User: The target is UPF0145 protein BJF95_09690, from the Rhizobium/Agrobacterium group.

Target sequence: MILTTSIDIPNRKIDRVVSIVANEVAIGLNIFKDIANNWRGFIGGRSSTSEKALKEARNACLEGLKHEAAEAGANAVIAVNVNYSQISTTGSGDILFIAATGTAVVLQEQ

Starting minibinder: DLPYFPVSMSPRGAERLVAALRAGDEAAAAQVLLDSDERNLRRFPDDPKKQKRNRAQVEAFREILAQQ

How does this design sit?

Expert: Every structure and effect here is computed by a prediction model that assesses the interface; none is measured. The binder's strand pairs, through Val7 and Met9, with the backbone of target Ala26 and Glu24. Its first helix covers target Phe97, and the other two meet target Phe32. Binder Arg43 and Arg53 form salt bridges with target Glu68 and Glu56. This design is the reference until a step improves on it.

User: What comes of giving the binder arginine in place of Pro3 and leucine in place of Ala14?

Expert: Loop residue Pro3 grazes target Gly28, Leu29 and Gly45; helical Ala14 rests against target Glu24 and Phe97. The predicted effect is negative. No reliable pose emerges, though leucine may crowd alanine's site.

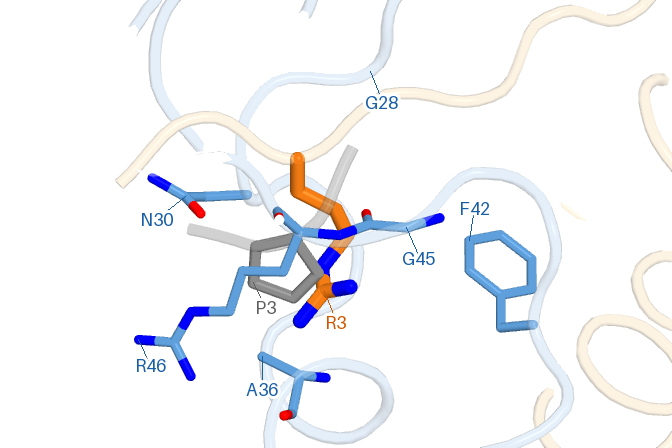
Arginine (orange) in place of Pro3 (gray), with target Gly28, Phe42 and Gly45 in blue. These views use one predicted model apiece and draw its polar contacts as dashes; the description keeps to bonds found in a majority of the models.

User: And valine in place of Ala14, with histidine in place of Ile64?

Expert: Ala14 sits as before, while Ile64, in the third helix, meets target Phe32 and Ile35. The variant ranks worse, its placement uncertain. Polar histidine may suit that hydrophobic patch poorly, or valine may be too bulky.

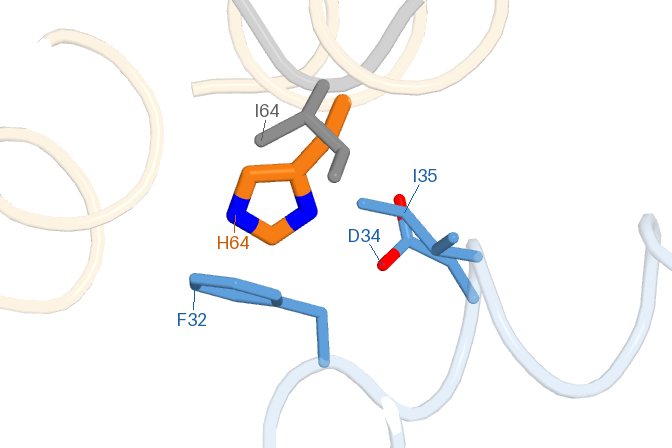
Histidine in place of Ile64, with target Phe32, Asp34 and Ile35.

User: What about glutamine in place of Asp1 and arginine in place of Pro11?

Expert: Terminal Asp1 touches target Ser47, and Pro11, in the first helix, target Ala22. Binding is less likely, by the model. Without a dependable pose, the contacts cannot say why.

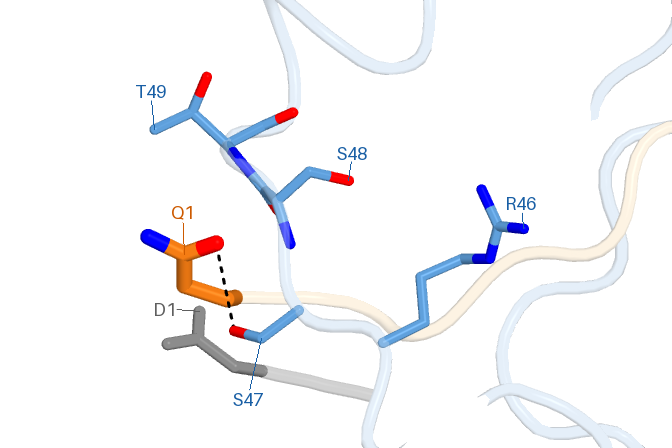
Glutamine in place of Asp1, with target Arg46 and Ser47.

User: How about alanine in place of Val18, tyrosine in place of Phe44 and valine in place of Ile64?

Expert: Helical Val18 contacts target Ile87 and Phe97, loop residue Phe44 target His67, and Ile64 target Phe32 and Ile35. The predicted effect is positive, making this the reference.

Tyr44 and Val64 keep those partners, while Ala18 hardly reaches its own. Binder Phe61 gains target Ile35, and binder Phe5 loses target Phe42. Smaller side chains may let the helices settle differently, but no substitution is isolated.

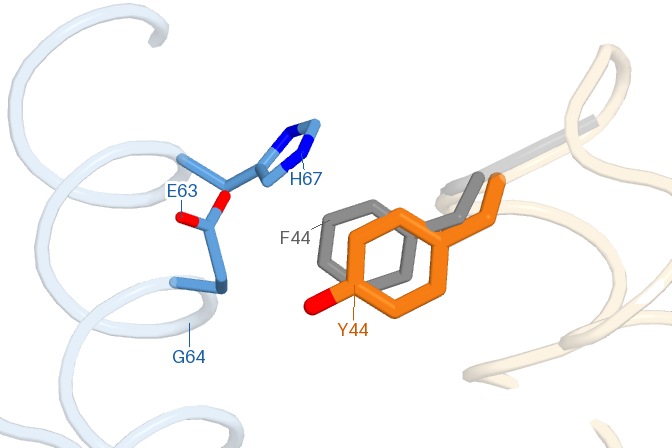
Tyrosine in place of Phe44, with target Glu63, Gly64 and His67.

User: What follows from lysine in place of Ser8 and tyrosine in place of Phe61?

Expert: Strand residue Ser8 hydrogen-bonds to target Asn23; helical Phe61 lies against target Phe32 and Ile35. This ranks far worse and cannot be placed reliably. Lysine may forfeit the bond, or tyrosine may bury an unpaired hydroxyl.

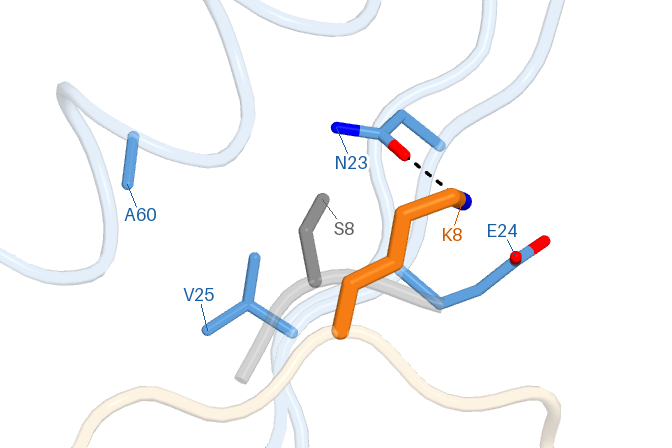
Lysine in place of Ser8, with target Asn23, Glu24 and Val25.

User: And isoleucine in place of Leu2, arginine in place of Tyr44 and leucine in place of Ala60?

Expert: Loop residue Leu2 brushes target Arg46, Tyr44 meets target His67, and helical Ala60 touches target Ile35 and Trp39. The model finds binding less likely. The pose is unresolved; losing the ring beside that histidine might contribute.

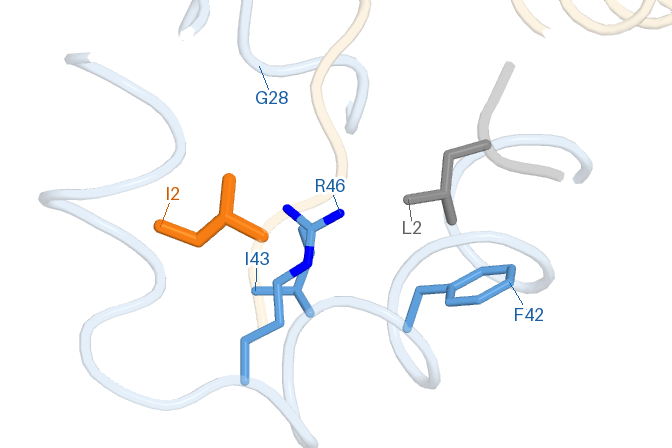
Isoleucine in place of Leu2, overlaid on the reference pose, with target Phe42 and Arg46.

User: What about tyrosine in place of Phe5 and aspartate in place of Ser8?

Expert: In this reference, strand residue Phe5 only skims target Ile27 and Leu29, while Ser8 bonds to target Asn23. The predicted effect is strongly negative, with no trustworthy pose. Aspartate may be unwelcome near acidic target Glu24.

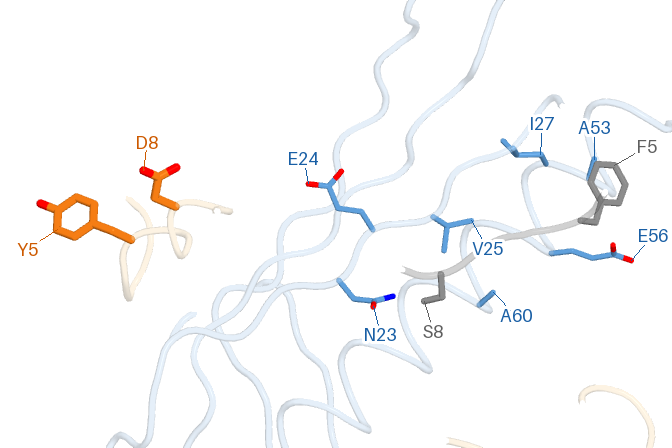
Tyrosine in place of Phe5 and aspartate in place of Ser8, overlaid on the reference pose, with target Asn23, Glu24 and Ile27.

User: And alanine in place of Leu2, with serine in place of Tyr44?

Expert: Leu2 scarcely reaches target Arg46, whereas Tyr44 leans on target His67. This step ranks far worse, its geometry uncertain. Both side chains shrink, and the missing ring is again a plausible cause.

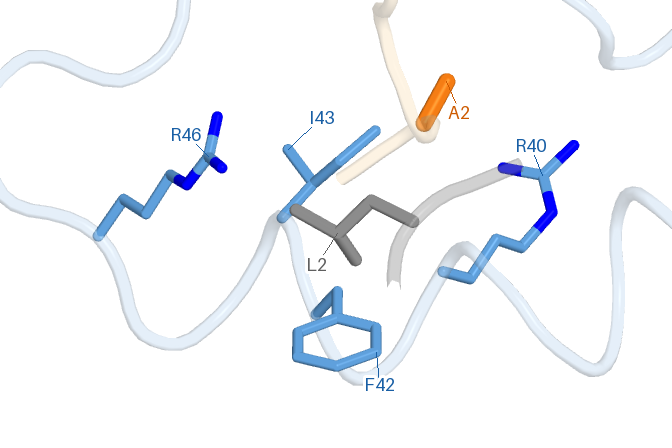
Alanine in place of Leu2, overlaid on the reference pose, with target Ile43 and Arg46.

User: How about alanine in place of Gly24, lysine in place of Arg43 and isoleucine in place of Phe61?

Expert: Loop residue Gly24 grazes target Thr90. Helical Arg43 engages target Asn23, Gly64, His67 and Glu68; Phe61 covers target Phe32 and Ile35. By the model, binding is much less likely. No pose is secure, but lysine keeps arginine's charge without its spread of hydrogen-bond donors, which may matter.

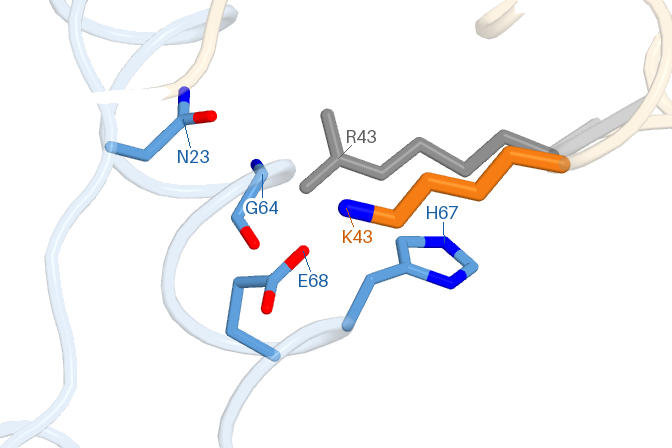
Lysine in place of Arg43, overlaid on the reference pose, with target Asn23, His67 and Glu68.

User: What comes of isoleucine in place of Tyr4 and proline in place of Glu26?

Expert: Loop residue Tyr4 lightly touches target Leu29, Trp39, Ile43 and Arg46; Glu26 meets target Phe32. The pair ranks far worse, without a clear placement. Proline, lacking a backbone hydrogen-bond donor, might disturb the second helix.

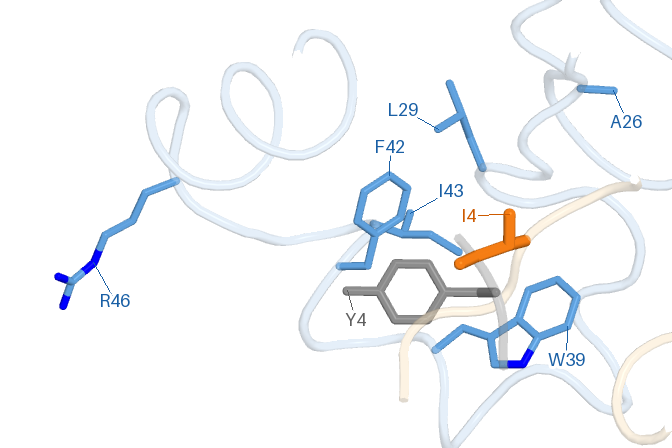
Isoleucine in place of Tyr4, with target Leu29, Trp39 and Ile43.

User: And glutamine in place of both Pro3 and Tyr4, with asparagine in place of Met9?

Expert: Both loop residues brush target Leu29; Met9 pairs with target Glu24 and lies against it. A large negative effect is predicted, and the pose is doubtful. Polar amides may sacrifice packing around the strand.

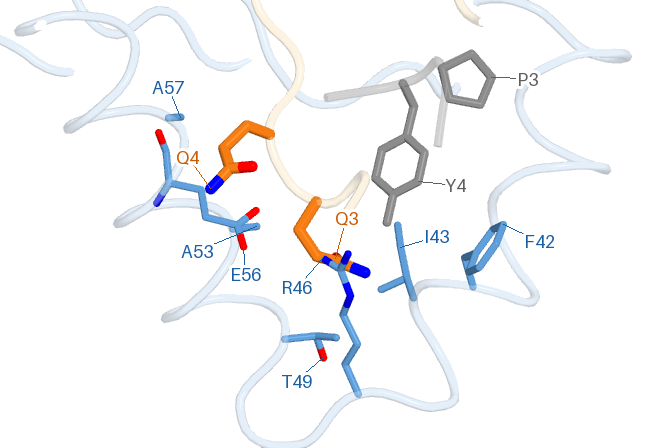
Glutamine in place of Pro3 and Tyr4, overlaid on the reference pose, with target Arg46, Ala53 and Glu56.

User: What about leucine in place of Phe5 and asparagine in place of Val7?

Expert: Phe5 skims target Ile27 and Leu29, and Val7 pairs with target Ala26. The variant is far less likely to bind, by the model, and has no settled pose. Asparagine favors strands less than valine, possibly weakening the pairing.

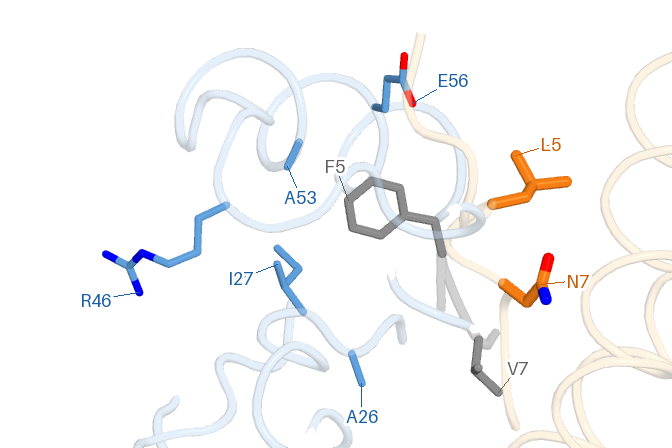
Leucine in place of Phe5 and asparagine in place of Val7, with target Ala26 and Ile27.

User: And leucine in place of Pro6, with asparagine in place of Gln68?

Expert: Strand residue Pro6 grazes target Val25, Ala26 and Ala57; terminal Gln68 has no lasting contact. This ranks far better and becomes the reference.

Leu6 nestles against target Val25, Glu56 and Ala57, while Asn68 remains unengaged. Binder Phe5 gains a backbone hydrogen bond with target Gly28, and binder Arg43 and Lys50 gain salt bridges to target Glu71 and Glu63. Replacing proline plausibly regularizes the strand and adds hydrophobic packing, although neither substitution is tested alone.

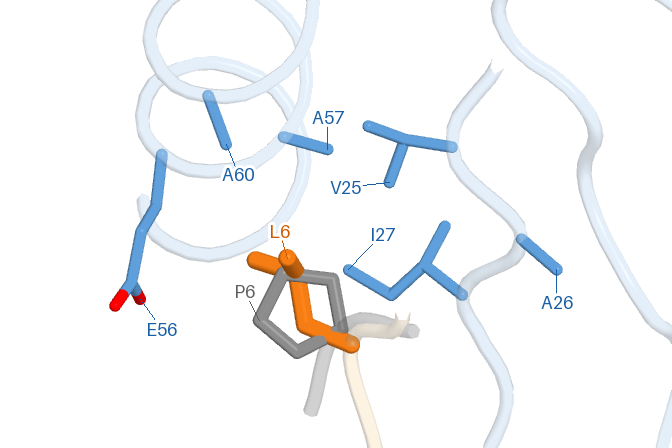
Leucine in place of Pro6, with target Val25, Glu56 and Ala57.

User: How about leucine in place of Pro3, glutamate in place of Ala29 and glutamine in place of Arg43?

Expert: Pro3 brushes target Leu29 and Phe42, and helical Ala29 meets target Phe32. Arg43 hydrogen-bonds to target His67 and bridges to target Glu68 and Glu71. The predicted effect is strongly negative.

Leu3 reaches target Arg46 and Glu29 retains target Phe32, but Gln43 merely grazes target His67. Binder Leu2 gains contacts as binder Ser8, Pro11 and Ala30 lose some. The vanished salt bridges probably contribute.

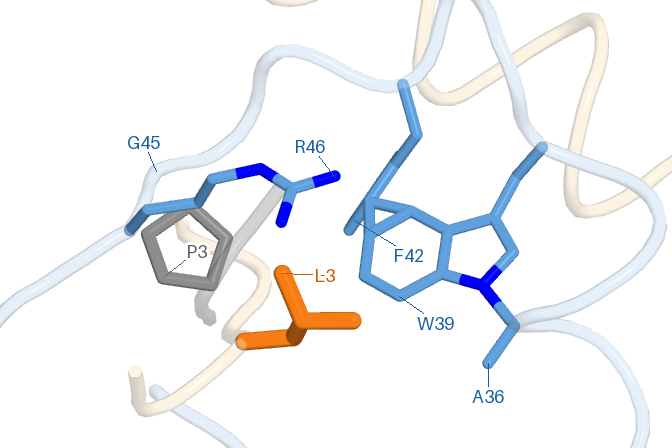
Leucine in place of Pro3, with target Phe42 and Arg46.

User: What follows from serine in place of Phe5 and glutamate in place of Leu6?

Expert: Phe5 now contacts target Ile27, Gly28, Leu29 and Ile95; Leu6 meets target Val25, Glu56 and Ala57. The result ranks worse. Ser5 hydrogen-bonds to target Gly28, and Glu6 touches target Ala57 and bonds to its backbone. These polar contacts apparently cannot replace the hydrophobic packing.

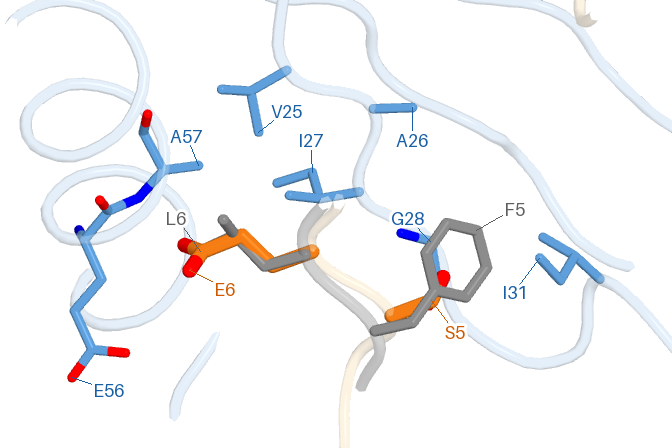
Serine in place of Phe5 and glutamate in place of Leu6, with target Gly28 and Ala57.

User: And lysine in place of Leu6, valine in place of Met9 and tyrosine in place of Glu26?

Expert: Leu6 sits as before, and Met9 lies along target Glu24 and Ala26. Glu26 touches target Phe32 and bonds to target Lys33's backbone, near like-charged target Asp34. Modelled binding becomes much less likely. No pose is convincing, though poorer strand packing could contribute.

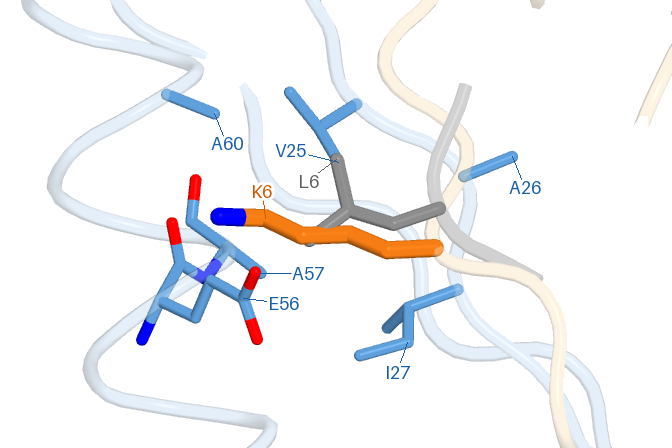
Lysine in place of Leu6, overlaid on the reference pose, with target Val25, Glu56 and Ala57.

User: Which design is best overall?

Expert: The one carrying Leu6, Ala18, Tyr44, Val64 and Asn68. It ranks far better than the start, with a confidently predicted interface.

Its sequence: DLPYFLVSMSPRGAERLAAALRAGDEAAAAQVLLDSDERNLRRYPDDPKKQKRNRAQVEAFREVLAQN

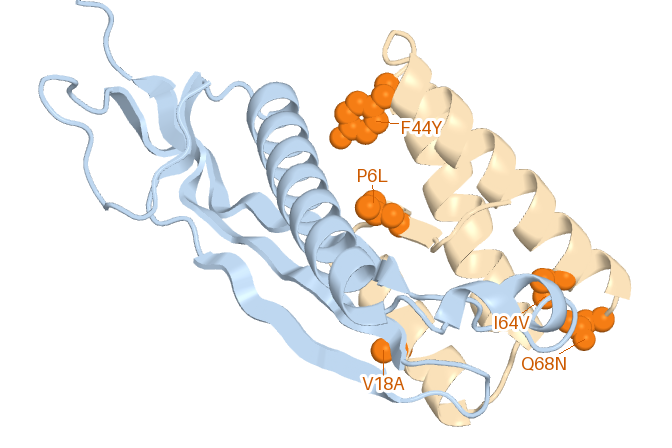
The final complex, with the target pale blue, the binder pale orange and changed side chains as orange spheres.

User: What does this target want from a binder?

Expert: The predictions favor a strand paired with target Glu24, Ala26 and Gly28, carrying hydrophobic binder Phe5, Leu6, Val7 and Met9, plus small, polar Ser8 for target Asn23. They favor nonpolar helix faces: binder Ala14 and Leu17 against target Phe97, and binder Ala30, Leu33, Phe61 and Val64 around target Phe32. Positive binder Arg43, Lys50 and Arg53 complement the glutamates along the target's helix.

Because substitutions come in groups, individual warnings are tentative. In the binder, the predictions lean against proline or charge at position 6, polar replacements for the strand's hydrophobic residues, charge at 8, extra bulk at 14, and losing Arg43 or the aromatic ring at 44.